# Reshaping a nanobody against ribosomal protein uS15

The target, small ribosomal subunit protein uS15: MSLEKDKSTVINNYKLHESDTGSADVQIALLTDRINQLIEHLKLHKQDHHSRRGLLKLVGRRRRLLAYLSKKDNARFRAVSERLGLRIKA

The starting nanobody: QVQLVESGGGLVQAGGSLRLSCAASGLTFSKNVMGWFRQAPGKEREFVAAIIRSGFTVYADSVKGRFTISRDNSKNTQYLQMNSLKPEDTAVYYCAAGHFNEDNPGVFSGYWGQGTQVTVSS

Here is the predicted structure of the unmutated complex.
Amino acid sequence: MSLEKDKSTVINNYKLHESDTGSADVQIALLTDRINQLIEHLKLHKQDHHSRRGLLKLVGRRRRLLAYLSKKDNARFRAVSERLGLRIKA
Amino acid sequence: QVQLVESGGGLVQAGGSLRLSCAASGLTFSKNVMGWFRQAPGKEREFVAAIIRSGFTVYADSVKGRFTISRDNSKNTQYLQMNSLKPEDTAVYYCAAGHFNEDNPGVFSGYWGQGTQVTVSS
Repeated sequence: MSLEKDKSTVINNYKLHESDTGSADVQIALLTDRINQLIEHLKLHKQDHHSRRGLLKLVGRRRRLLAYLSKKDNARFRAVSERLGLRIKA
Repeated sequence: QVQLVESGGGLVQAGGSLRLSCAASGLTFSKNVMGWFRQAPGKEREFVAAIIRSGFTVYADSVKGRFTISRDNSKNTQYLQMNSLKPEDTAVYYCAAGHFNEDNPGVFSGYWGQGTQVTVSS
């Protein structure tokens, strides 16, 4: 039976390497996307405390990844920050 | 019902090019992170490229400079242009749409296509 070739399957089979500078800038970009989505959500749903708590967690994680990248590969840190429109200190 | 359909795979000589397409129905590309993963025989599926909701693109280091992801929101389709192909790029390429998990960073959740085979001969 070919009924099991459903084309829409949820799969959790990819993990980014946190110590890889390529993985770090990818994670920063993806975190920024989700952070911006949550910010827009909270403009409309100001009392959603679960989403606000989630936003704070993501901002903290992004800050730590940015700090890591800035020490490991400052050029990539500056490039990803500029491309994403993030405020940075030299 | 969500469907992601890949096309454009095939056999190509090293140094050649292929363009993969992924058409979606039942979801809107502009509201999702869209991307490509690949899996070589006997290996784990790995991240290749993504385009996030803002249009910003990200790539795995192994393909940076050779591959380009793009999307056409009017056709609800994303593309992966693969240039300067190498035998190590041989894999099944999967189109994906979804998001990365807030509580378990590095875990992608969403929808996957059936995959399209890319074979790069030396």

The site is mostly helical. Target residues V26, A29, L30, L31 and L38 offer nonpolar surface, interspersed with D33, R34 and Q37, while target L16 sits in a loop.

All structures and outcomes here come from computation, and none has been measured. Each variant is compared with the working design, the best one so far. Changes always refer to the nanobody, and both chains are numbered sequentially, without an antibody numbering scheme.

## 1. What does T57I/F100Y do?

In CDR2, the backbone of T57 hydrogen-bonds to target R83. In CDR3, F100 rests against target L16 and L30.

Prediction: A loss, with no reliable placement of the nanobody. A hydroxyl may suit those leucines poorly, but neither change is tested alone.

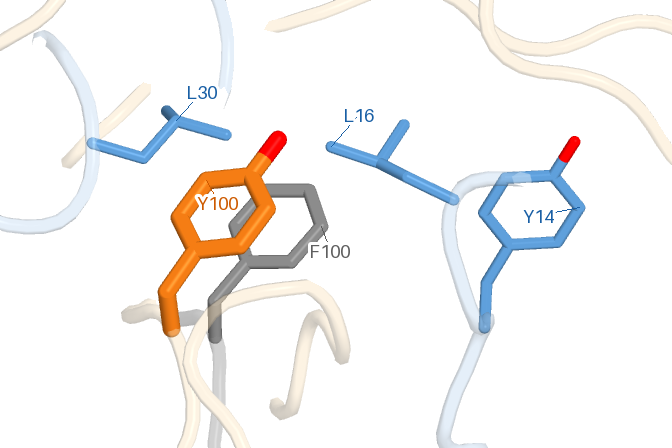
F100Y near target Y14, L16 and L30, with the old side chain gray, the new one orange and target residues blue. Only one of the repeated predictions is pictured each time, with dashes for its possible hydrogen bonds; a bond that most other predictions lack is treated as absent in the text.

## 2. How does V33L/F56V fare?

V33 in CDR1 touches target L30, and F56 in CDR2 lies against target A29, R83 and L84.

Prediction: A gain, and both changes carry forward. L33 keeps target L30, while V56 keeps target R83 and L84 but gives up A29. The longer leucine may fit better, though CDR3 contacts also rearrange.

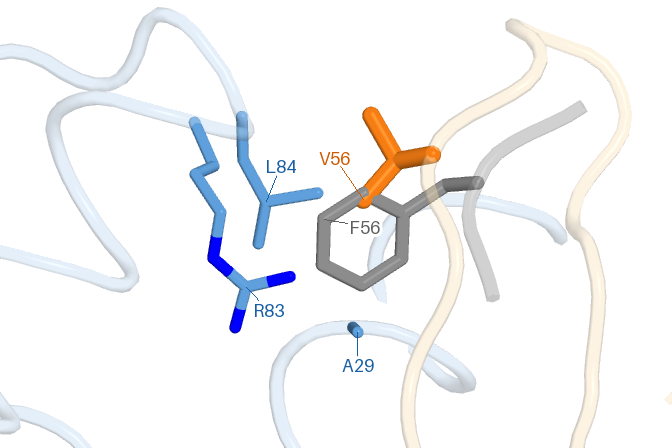
F56V beside target A29, R83 and L84.

## 3. What follows from E102P/S109F?

Both positions are in CDR3. E102 forms a salt bridge with target R34 and touches L38, G54 and L58. S109 hydrogen-bonds to target N13.

Prediction: The loss is large, and no dependable complex emerges. Removing both polar interactions may unsettle the loop.

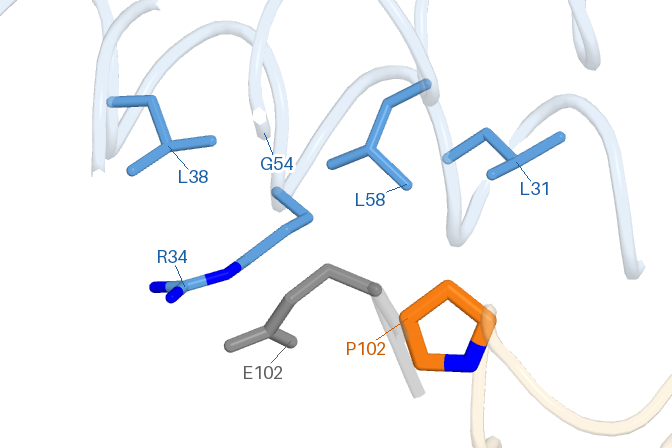
E102P among target R34, L38, G54 and L58.

## 4. What about N32I/R53Y?

N32 in CDR1 grazes target Q37. R53 in CDR2 lies against target D33 and Q37, with its backbone hydrogen-bonded to D33.

Prediction: This pair brings a loss. I32 stays peripheral, and Y53 keeps the backbone bond but loses the packing. A rigid ring may follow this polar surface less well than arginine.

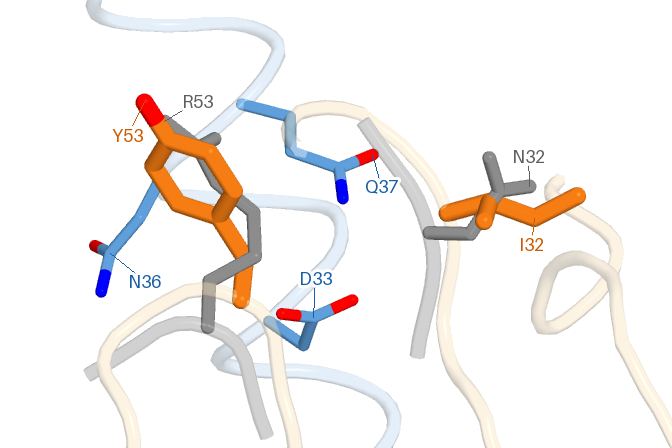
R53Y and N32I near target D33, N36 and Q37.

## 5. How does D103R/S109F compare?

In CDR3, D103 hydrogen-bonds to target H50, and S109 to target N13.

Prediction: A gain, making this the working design. The nanobody shifts, and F109 takes over target L16 and L30 from binder F100. R103 has no stable contact. Aromatic packing plausibly helps, but S109F also appeared in losing variant 3, so context seems to matter.

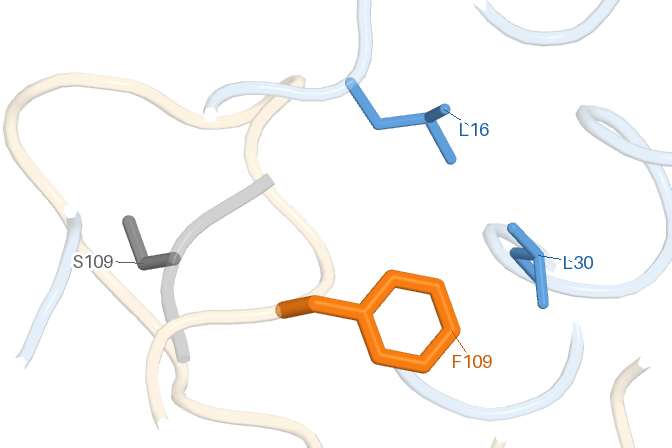
S109F at target L16 and L30, with the old binder overlaid on the new pose.

## 6. What does F108L/F109W do?

In CDR3, F108 contacts target L30 and L31, and its backbone bonds to target R34. F109 covers target L16 and L30.

Prediction: A large loss, without a credible binding arrangement. Shrinking one side chain while enlarging its neighbor may spoil the fit around target L30.

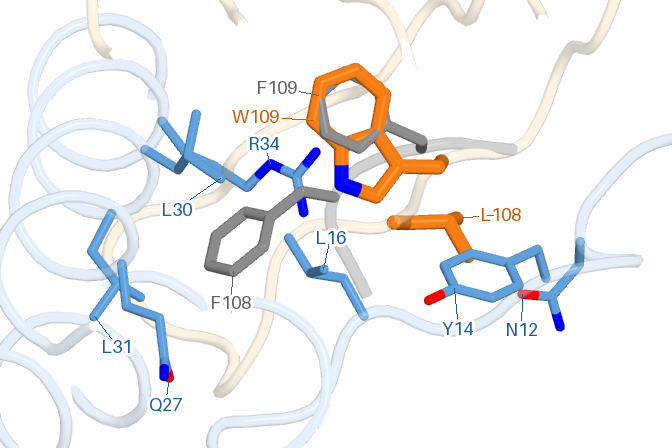
F108L and F109W overlaid on the earlier pose, near target L16, L30, L31 and R34.

## 7. Where does R53Y/F109L lead?

R53 now adds a salt bridge to its contacts with target D33. F109 sits on target L16 and L30.

Prediction: The variant suffers a large loss and cannot be placed reliably. Tyrosine lacks the positive charge and leucine offers less surface, so either could contribute.

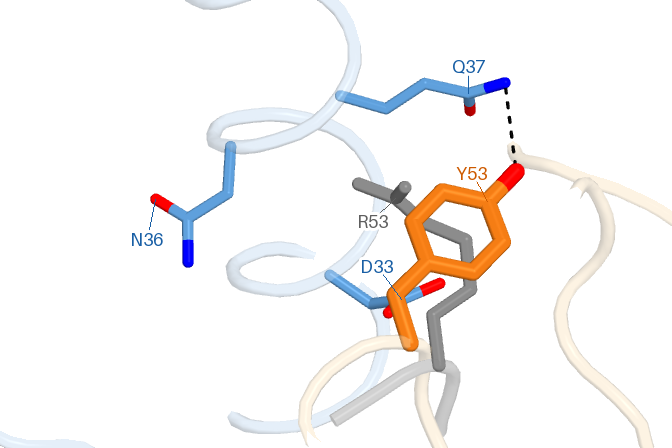
R53Y beside target D33, N36 and Q37.

## 8. How does Y59D/F109P fare?

Y59 in CDR2 only brushes target V26, while F109 contacts target L16 and L30.

Prediction: A loss. The nanobody moves, D59 remains marginal, and P109 makes no lasting contact. Losing the ring's packing is a likely cause, though the new charge may also matter.

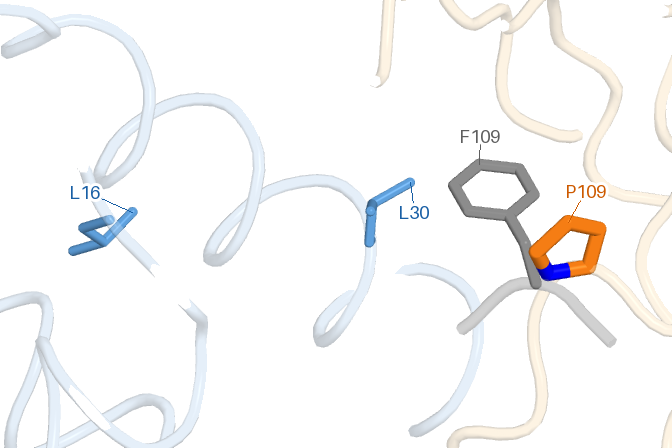
F109P near target L16 and L30.

## 9. What happens with F108Q/G110Y?

F108 engages target L30, L31 and R34. G110, also in CDR3, skims target T9, V10 and I11.

Prediction: The result is a large loss. In a shifted pose, Q108 meets target K15, and Y110 gains a backbone bond to target N12 and contact with N13. These apparently cannot compensate for binder positions 108 and 109 both leaving target L30.

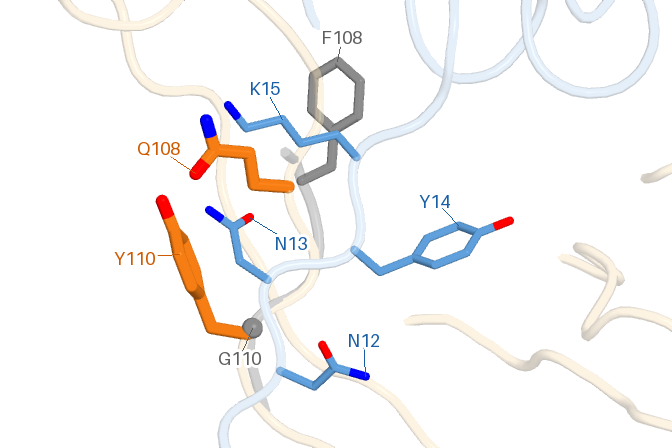
F108Q and G110Y near target N12, N13 and K15, with the old binder overlaid on the new pose.

## 10. What about I52L/E102P?

I52 in CDR2 touches target D33, and E102 now rests on target H50.

Prediction: A gain, and both changes join the working design. As the pose adjusts, L52 adds target A29. P102 contacts target H41 and bonds through its backbone to target S51, while binder P105 gains target R34 and L38. Unlike in variant 3, E102 has no salt bridge to lose, which may explain why proline is accommodated here.

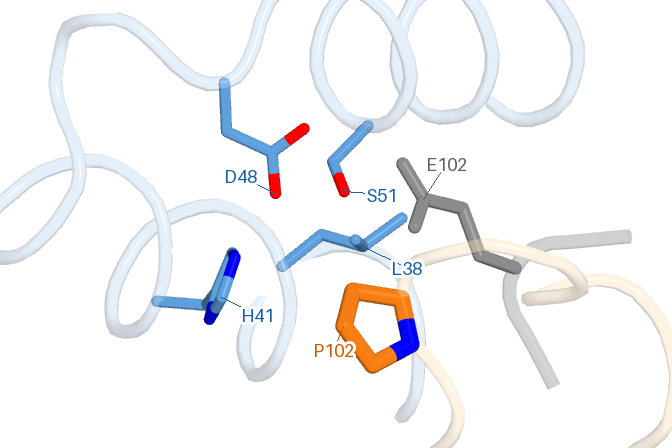
E102P near target H41 and S51, with the old binder overlaid on the new pose.

## 11. How does R53Y/R103I compare?

R53 now forms salt bridges with target D33 and E40. R103 lies against target H50 and makes a backbone bond to it.

Prediction: A large loss leaves the pose uncertain. Removing arginine from the acidic pair is a plausible cause, though R103I may share responsibility.

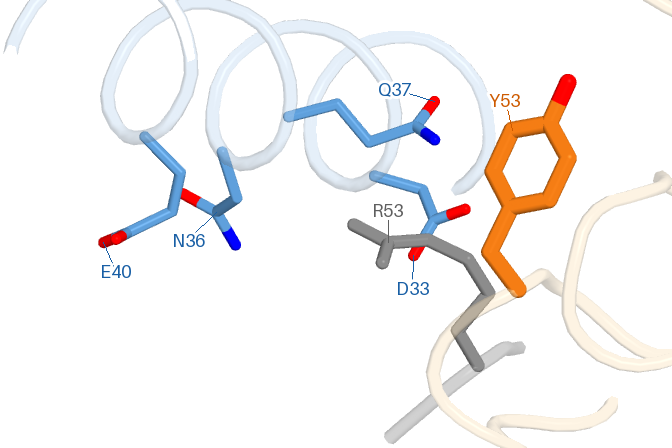
R53Y near target D33, Q37 and E40.

## 12. What does A50Y/F100T do?

A50 in CDR2 scarcely reaches target L30. F100 now spans target R34, Q37, L38 and H41.

Prediction: Here the loss is large. Y50 reaches target L16 and T21, and T100 hydrogen-bonds to target D33 and Q37. But the nanobody shifts, pulling its L33 off target L30 and its F47 off target V26. Added bulk at 50 or the missing ring at 100 could drive that move.

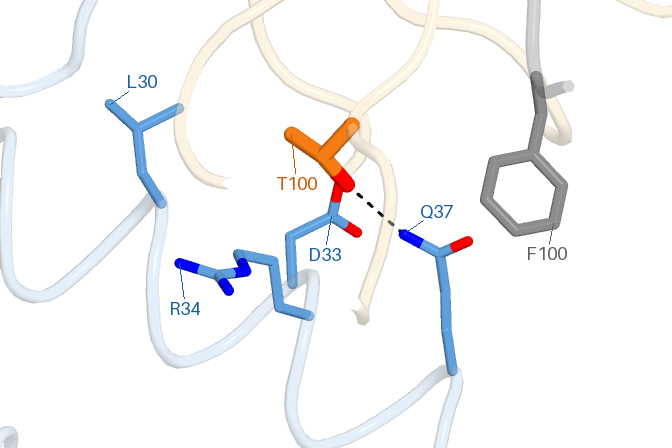
F100T near target D33, R34 and Q37, with the old binder overlaid on the new pose.

## 13. What follows from L33R/F108Y?

Binder L33 and F108 both touch target L30, and F108 also meets target L31 and R34.

Prediction: A loss. Binder R33 gains a salt bridge to target D33, but binder R53 loses its own. R33 also leaves target L30, and Y108 trades target L31 for E18. The variant seems to sacrifice nonpolar packing merely to relocate a charge pair.

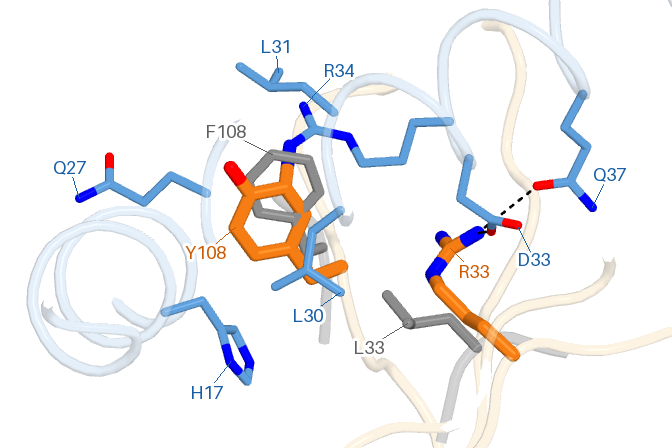
F108Y and L33R around target L30, L31, D33 and R34.

## 14. How does V107M/Y111F fare?

In CDR3, the V107 backbone bonds to target R34, while Y111 has no persistent target contact.

Prediction: Essentially no change, so the working design stays. M107 keeps the bond and F111 remains unengaged, suggesting that neither side chain contributes much.

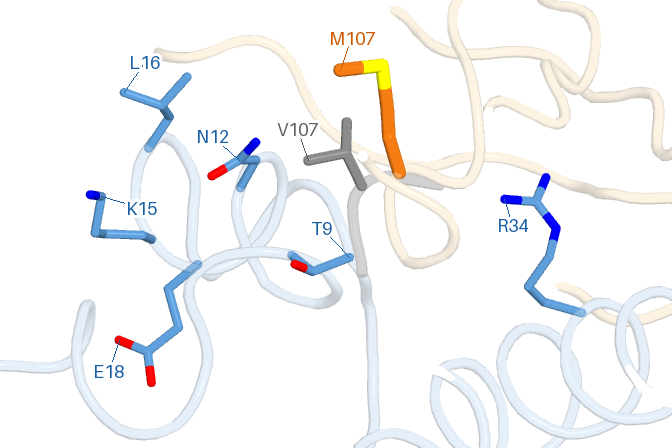
V107M near target K15, L16, E18 and R34.

## 15. What happens with T57V/V107H?

T57 and V107 bond through their backbones to target R83 and R34, respectively.

Prediction: About even, and neither change is kept. Both bonds survive a shift in pose, probably because they need no particular side chain.

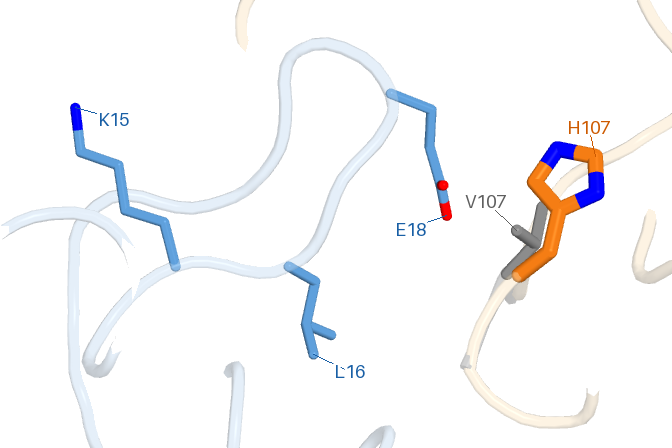
V107H beside target K15, L16 and E18.

## 16. Where does T57I/G106N lead?

T57 has its backbone bond to target R83, and G106 in CDR3 grazes target L58.

Prediction: No appreciable change, and the working design stands. I57 keeps the bond, and N106 only brushes the target. This tolerance hints that F100Y drove the loss in variant 1, although the surrounding design differs.

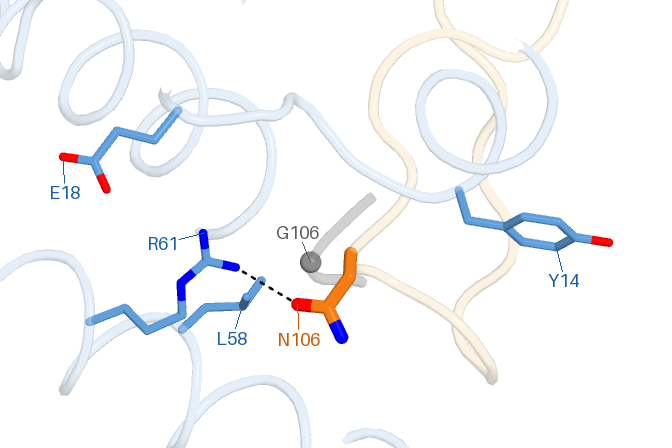
G106N near target L58 and R61.

## What this target wants

The best design is variant 10, which carries V33L/I52L/F56V/E102P/D103R/S109F and shows a large predicted gain over the start.

Its sequence: QVQLVESGGGLVQAGGSLRLSCAASGLTFSKNLMGWFRQAPGKEREFVAAILRSGVTVYADSVKGRFTISRDNSKNTQYLQMNSLKPEDTAVYYCAAGHFNPRNPGVFFGYWGQGTQVTVSS

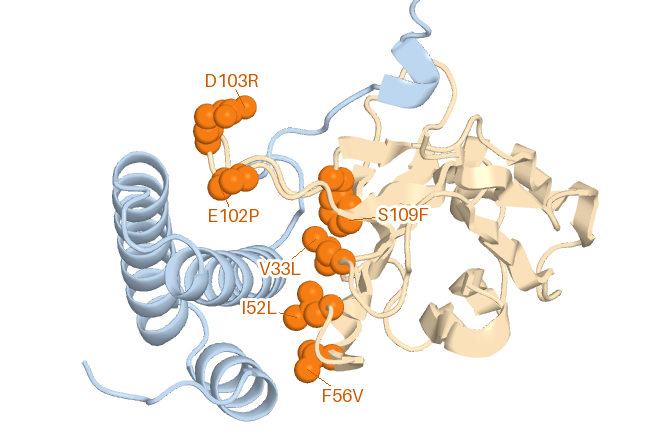
The final complex, with the target pale blue, the binder pale orange and side chains that differ from the start as orange spheres.

Because changes came in pairs, individual preferences are inferences. The predictions favor nonpolar cover for target L30 and its neighbors, supplied by binder L33, F108 and F109. Binder F47, L52 and V58 extend that cover over target V26 and A29.

They also favor arginine at binder 53, facing target D33 and E40. In CDR3, F100, P102 and P105 fit along target R34, L38 and H41, while several backbone groups hydrogen-bond to target R34. Binder 57 and 107 work through their backbones and appear tolerant of substitution.

The predictions discourage tyrosine at binder 53, replacing the phenylalanines at 100, 108 or 109, and gaining polar contacts at the expense of packing on target L30.